Scientist: The target is an S9 family peptidase from Ralstonia wenshanensis, possibly just one domain. Its site spans helices, strands and loops, mixing acidic and hydrophobic residues.

The target sequence is: MTDVRGREFDWFCTDQKGRIALVATGGEGPVPPEALASMDVHDALGSHIEVAHWGTSEVWLSYSAAGLYVYDWDDSRRAYVRIATPTAPVSVDLAASMRSAAGIPKLNADFERDASIDVA

The starting binder, a nanobody numbered sequentially along its chain, is: QVQLVESGGGSVQAGGSLRLSCAASGSTSSIFSMGWFRQAPGKEREGVAALIVRYGKTYYANSVKGRFTVSLDNAKNTVYLQMNSLKPEDTALYYCAAVEPRSITAWQRRRNLYWGQGTQVTVSA

Structure prediction before any mutation:
């Protein structure tokens, strides 16, 4: 088992309606056991997303443009807080990859309504 | 520990080309992504280009797209930045950086990165 505590990890998940989110731990956020067991799957999925705003504070907009919700860990709230919402539909290929990939958590959540999510 | 050593900087006239190199040594098998930042006098350090080591996926700042190419020689643990069509505004101290965490978003936080000491690029009109 790979320990990522104290290390950043970007992982993906779906909500009850099949919406897709990127979740950034910020080095402190919890990761479901399913995602930890499949870190290479999440890395590979992320490598297929174009991140046009790489290296800037607007990086999250790149994921919105790919059709994703974005949650980032907030230490003060001890929760993942939604910081971006989709500006385009997710591509058919990305949606299919998320459905077929092992280790993509399906959360009891509604990314459109939930300003924060708890995965622990 | 990871050490990063840049080379290849220098002076060139506008329109010219340079190739920067960054050799990684130490615990390099754990590196997820490598890339380049630059800092011009009086400005904040900004991202230039990066790649994911395992997958070869590349990322570029908008200001350098189409002119700069980042690449990796896995056998040498060396990342390169080929800089073409250089402009005076590309003048800066260029830093190599490496990210061990499995996070492309980590680059924007600029935490938990390994940094080189920098190599100067000067582009004259």
């Amino acid at each position: 088992m790979t320990d990522v505590r104290g290390r950043e990890f970007d992982w993906f998940c779906t909500d009850q309606k099949g919406r897709i989110a990127l979740v950034a731990t910020g080095g402190e956020g919890p990761v479901p056991p399913e995602a930890l067991a499949s870190m290479d799957v999440h890395d590979a999925l992320g490598s297929h997303i174009e991140v046009a705003h790489w290296g800037t504070s607007e990086v999250w907009l790149s994921y919105s443009a790919a059709g994703l919700y974005v949650y980032d860990w907030d230490d003060s709230r001890r929760a993942y807080v939604r910081i971006a919402t989709p500006t385009a539909p997710v591509s058919v290929d990305l949606a299919a990859s998320m459905r077929s990939a092992a280790g993509i958590p399906k959360l009891n959540a509604d990314f459109e309504r939930d300003a924060s999510i708890d995965v622990a | 520990q990871v050490q990063l050593v840049e080379s290849g900087g220098g002076s060139v006239q506008a329109g010219g080309s340079l190739r920067l190199s960054c050799a990684a040594s130490g615990s390099t098998s754990s590196i997820f992504s490598m890339g380049w930042f630059r800092q011009a006098p009086g400005k904040e350090r900004e991202g230039v280009a990066a790649l994911i080591v395992r997958y070869g996926k590349t990322y570029y700042a908008n200001s350098v797209k189409g002119r700069f190419t980042v690449s990796l020689d896995n056998a040498k643990n060396t990342v390169y930045l080929q800089m073409n069509s250089l402009k005076p505004e590309d003048t800066a101290l260029y830093y190599c950086a490496a990210v061990e965490p499995r996070s492309i978003t980590a680059w924007q936080r600029r935490r938990n990165l390994y940094w080189g000491q920098g190599t100067q690029v000067t582009v004259s009109a």

Colleague: All structures and outcomes here are computed predictions, untested by experiment. Each trial makes replacements in the reference, the best binder so far.

Scientist: How would you sum up F32N/R54K/S103H for binding?

Colleague: A large predicted decline. In the reference, CDR1's F32 rests against target D43, CDR2's R54 pairs with target D40, and CDR3's S103 hydrogen-bonds to target D10. The variant has no reliable pose, leaving the cause open.

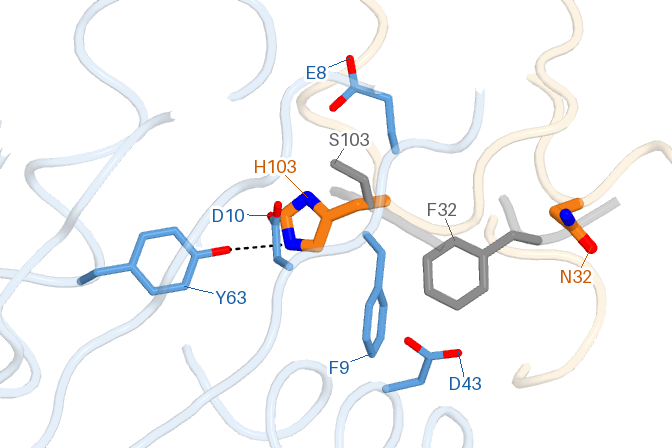
S103H and F32N near target E8, F9, D10 and D43, with old side chains gray, new ones orange and target residues blue. Dashes in these pictures mark polar contacts in a single prediction; the discussion ignores those that don't recur across predictions.

Scientist: Would you expect R109K/N112Y, in CDR3, to loosen the hold?

Colleague: Yes, greatly, in the model. Tyrosine gains packing against target G6 and E8, but lysine bridges only target D72, whereas arginine's broader charged group also reaches E8. Contacts with target V51, G55 and T56 disappear too.

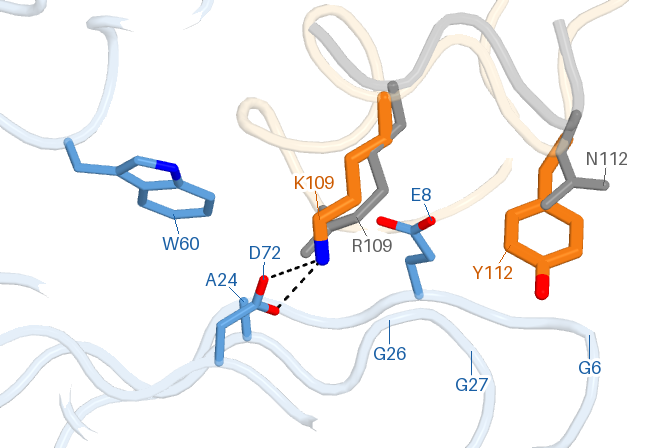
R109K and N112Y beside target G6, E8 and D72.

Scientist: Would Y59F/R109S/R110Q make a stronger or weaker binder?

Colleague: Weaker, as predicted. Phenylalanine preserves CDR2's packing against target V51 and W54. However, serine gives up the salt bridges to target E8 and D72, and glutamine loses the hydrogen bond to target G55's backbone.

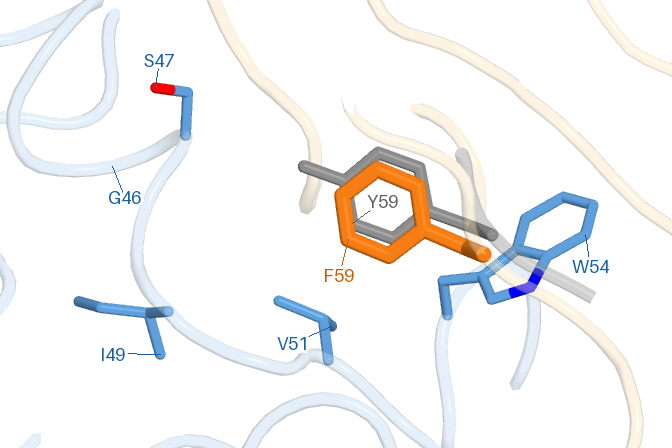
Y59F beside target V51 and W54.

Scientist: Is Y55I/R109K favourable or unfavourable?

Colleague: Very unfavourable in the prediction, with no dependable pose. CDR2's Y55 normally hydrogen-bonds to target D40's backbone and lies along helical D43, A44 and S47. Isoleucine lacks its ring and hydroxyl, though R109K may also contribute.

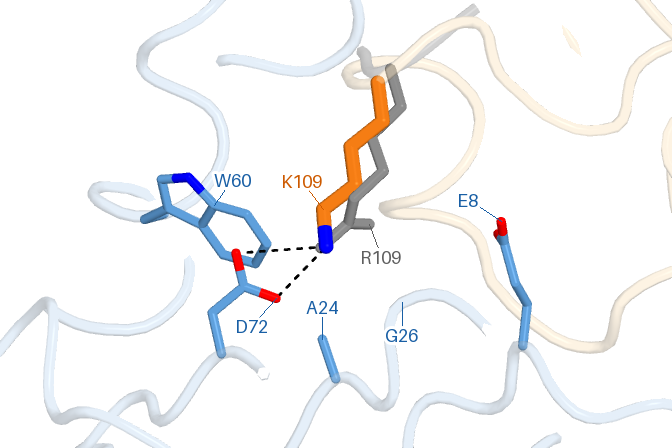
R109K near target E8 and D72.

Scientist: Briefly, what does S103D/R110K do to binding?

Colleague: A steep computed decline, and the pose is uncertain. Aspartate would put negative charge beside target E8 and D10, so repulsion is plausible, but the lysine's effect cannot be separated.

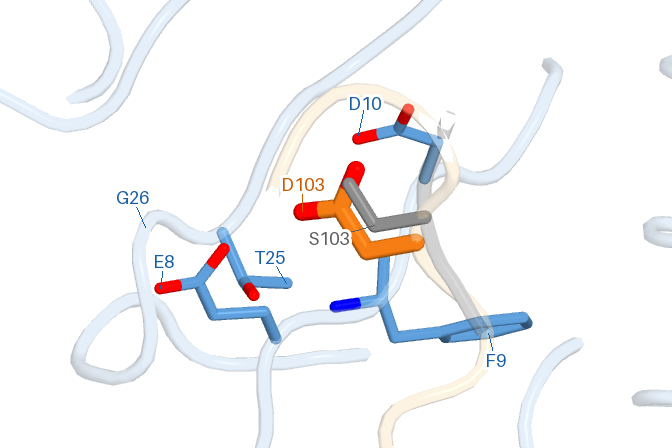
S103D near target E8, F9 and D10.

Scientist: Does Y59N/R109N loosen the grip?

Colleague: Yes, the modelled grip is much looser. Binder N59 hydrogen-bonds with target V51 and W54, and framework K65 gains a salt bridge to target E50. Yet binder N109 offers only a hydrogen bond to target E8, and binder R111 releases target G26. Lost charge pairing may outweigh the gains.

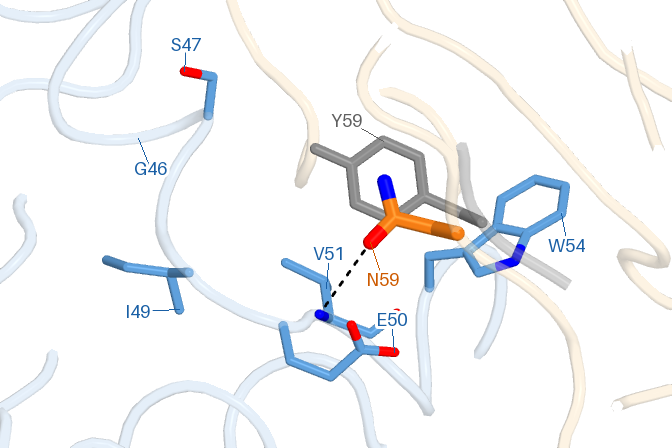
Y59N beside target E50, V51 and W54.

Scientist: Stronger or weaker with R102F/A106W, in CDR3?

Colleague: Far weaker by prediction, with no trustworthy placement. Phenylalanine cannot reproduce R102's salt bridges to target D40 and D43, and tryptophan may crowd the spot where alanine meets target E8.

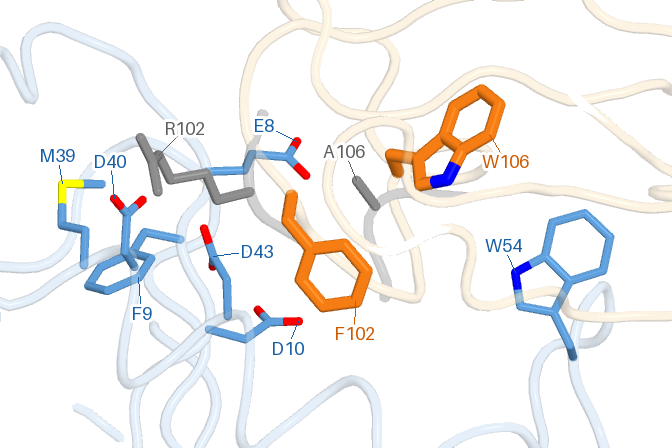
R102F and A106W near target E8, D40 and D43.

Scientist: Is Y59E/I104L favourable for binding?

Colleague: It is predicted to be strongly unfavourable. Both original side chains touch target V51. Glutamate would bring charge to that hydrophobic patch, and leucine changes the branching in CDR3, but without a settled pose these explanations are tentative.

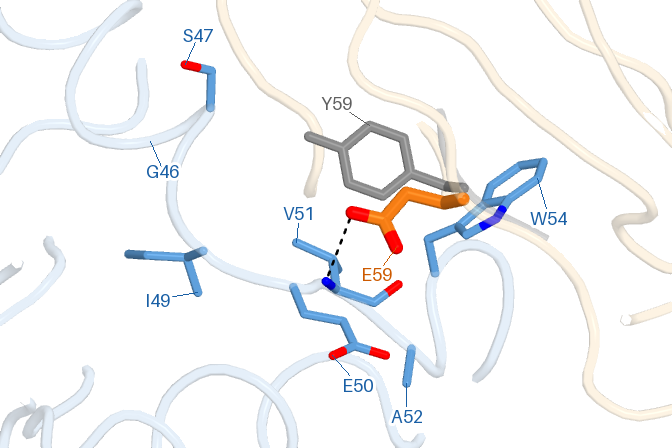
Y59E near target E50, V51 and W54.

Scientist: What is your short verdict on I52W/R111E?

Colleague: A large predicted decline. Tryptophan extends CDR2's contact from target S47 to D43 and G46, while glutamate loses CDR3's hydrogen bond to target G26's backbone. Either the added bulk or the charge reversal near an acidic surface could be responsible.

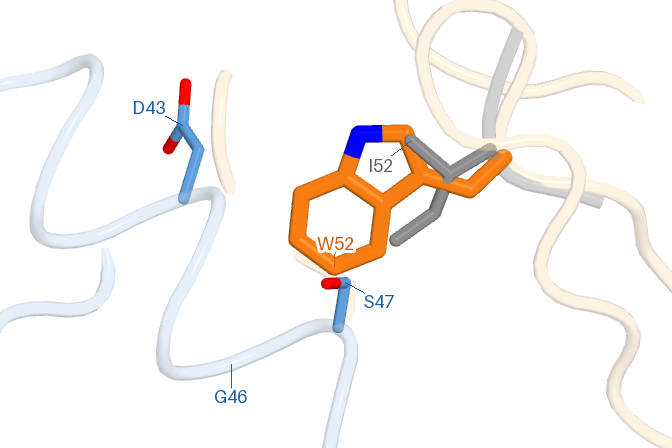
I52W beside target D43, G46 and S47.

Scientist: Would P101S/S103K loosen the hold?

Colleague: Yes, a much looser hold is expected, with no clear pose. Both original CDR3 residues nestle against target E8. Losing proline may relax the loop, and lysine may be too long for serine's place.

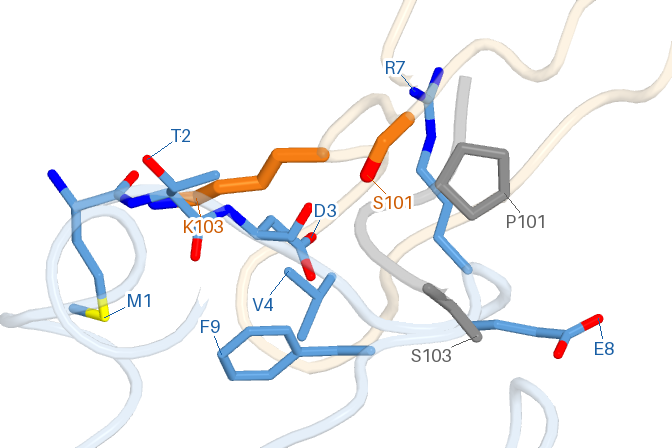
S103K and P101S overlaid on the reference pose, near target R7, E8 and F9.

Scientist: Would you call E100P/P101E/R110Q stronger or weaker?

Colleague: Stronger in the model, so it becomes the reference. Binder E101 keeps proline's contact with target E8, hydrogen-bonds to its backbone and also touches target R7. Position 100 makes no lasting contact before or after, Q110 lets go of target G55, and binder I104 leaves target V51. The gain may come from E101, though nothing isolates it.

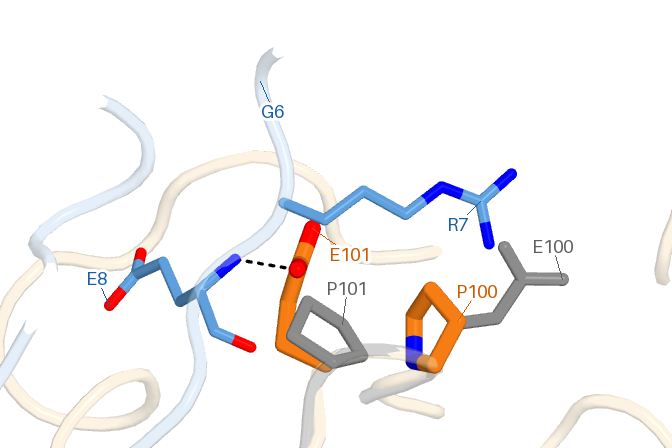
P101E and E100P beside target G6, R7 and E8.

Scientist: Is S103R/T105L favourable or unfavourable?

Colleague: Highly unfavourable, computationally, and the binder cannot be placed reliably. CDR3's S103 and T105 both hydrogen-bond to target D10, with T105 also fitting against target W60 and Y63. Larger side chains lacking those hydroxyls probably disrupt this arrangement.

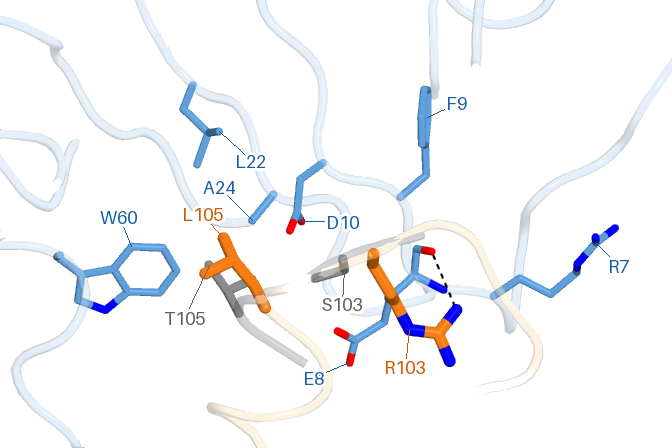
T105L and S103R near target E8, D10 and W60.

Scientist: What follows from P100E/E101D?

Colleague: Improvement, as predicted, making this the reference. The restored E100 and new D101 both form salt bridges with target R7, which may offset D101's closeness to negatively charged target E8. The hydrogen bond to E8's backbone persists, binder I104 regains target V51, and binder N112 bonds to target G6's backbone.

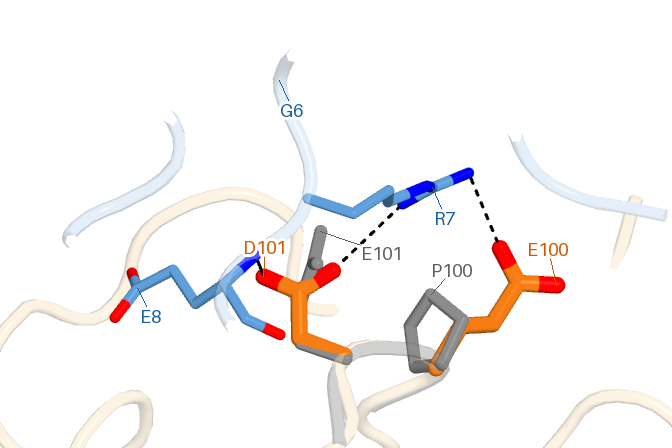
E101D and P100E beside target G6, R7 and E8.

Scientist: Should Y59I/W107L loosen the hold?

Colleague: Yes, sharply, according to the prediction. Both positions still touch target W54, and framework F37 joins them, so the contacts alone do not explain it. Perhaps aromatic rings from CDR2 and CDR3 fit that tryptophan better than aliphatic chains.

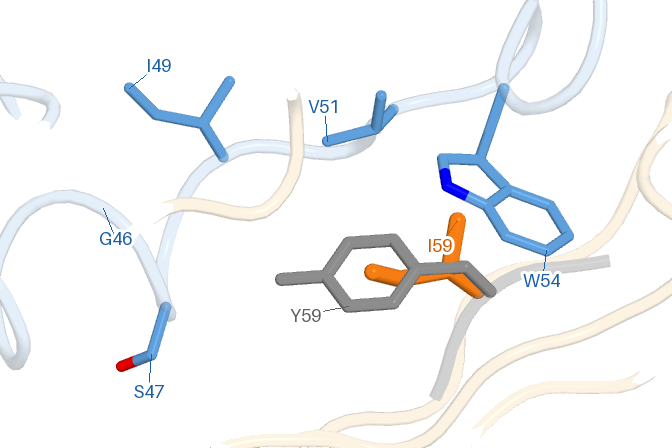
Y59I beside target V51 and W54.

Scientist: Is the binder stronger or weaker with R54G/S103F?

Colleague: Much weaker by computation, with its pose unresolved. Glycine cannot form arginine's salt bridge to target D40, and phenylalanine puts a bulky ring where serine hydrogen-bonds to target D10.

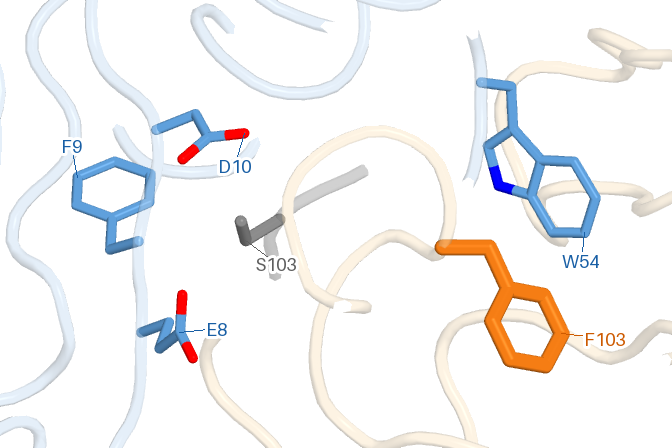
S103F overlaid on the reference pose, near target E8, F9 and D10.

Scientist: Would R54I/D101S/I104L be favourable?

Colleague: No, markedly unfavourable in the model. Isoleucine loses target D40, serine loses the salt bridge to target R7 and hydrogen bond to E8, and leucine slips off target V51. Salt bridges from binder K57 and E100 vanish too, suggesting a wider loss of charge pairing.

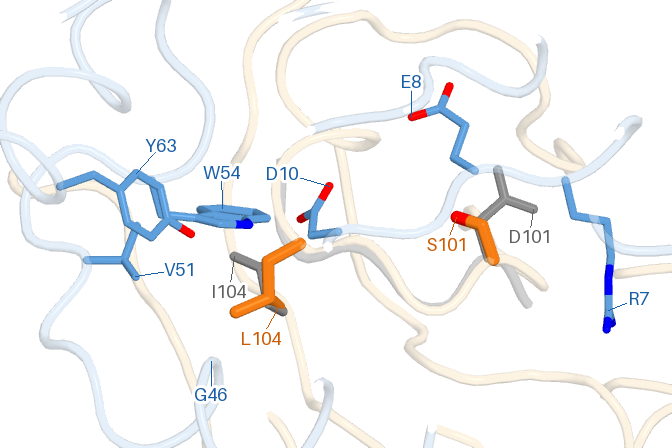
I104L and D101S near target R7, E8, D10 and V51.

Scientist: How would you sum up K57R/R102K?

Colleague: A large predicted decline, which the contacts scarcely explain. CDR2's R57 keeps the salt bridge to target E50 and adds hydrogen bonds to the backbone of target S47 and I49. Binder K102 still bridges target D40 and D43, although binder R109 loses its packing against target E8.

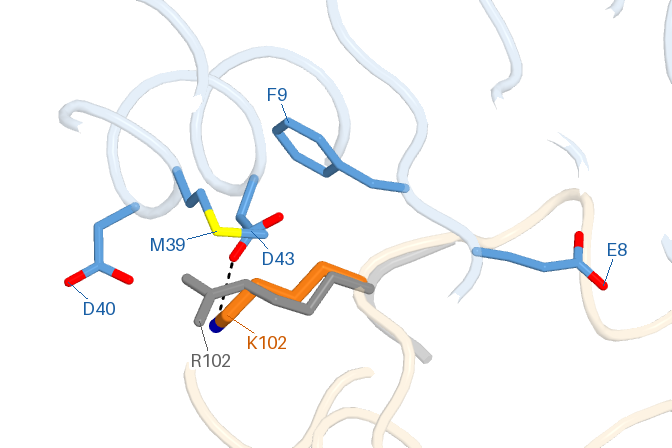
R102K beside target M39, D40 and D43.

Scientist: Would R54H/S103K loosen the grip?

Colleague: Yes, the expected grip is far looser. Histidine loses target D40, while lysine trades serine's hydrogen bond to target D10 for a salt bridge to target E8. Binder I52, A106 and R109 also lose packing, so accommodating lysine may disturb the fit.

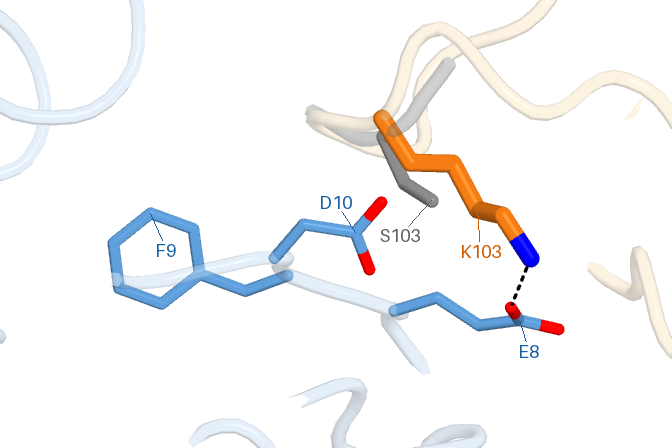
S103K beside target E8, F9 and D10.

Scientist: Which design is best overall?

Colleague: The reference established by P100E/E101D. It differs from the start only by P101D/R110Q and is predicted to bind far better, with a confidently modelled interface.

Its sequence is: QVQLVESGGGSVQAGGSLRLSCAASGSTSSIFSMGWFRQAPGKEREGVAALIVRYGKTYYANSVKGRFTVSLDNAKNTVYLQMNSLKPEDTALYYCAAVEDRSITAWQRQRNLYWGQGTQVTVSA

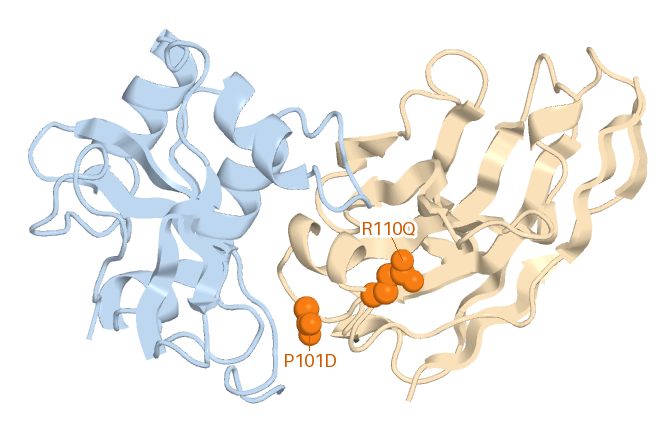
The final complex, with target pale blue, binder pale orange and the changed side chains, D101 and Q110, as orange spheres.

Scientist: What does this target want from a binder?

Colleague: The predictions favour acidic residues at binder positions 100 and 101, facing target R7. They favour keeping R102 for target D40 and D43, small hydroxyl-bearing S103 and T105 for target D10, I104 for target V51, and R109 for target E8 and D72. Aromatic Y59 and W107 suit target W54, while binder R54, Y55 and K57 cover the target from D40 to E50.

They argue against enlarging binder position 103, removing those aromatic rings, or assuming lysine can stand in for arginine. Because the replacements come in groups, each preference is an inference, and extra contacts alone do not ensure better predicted binding.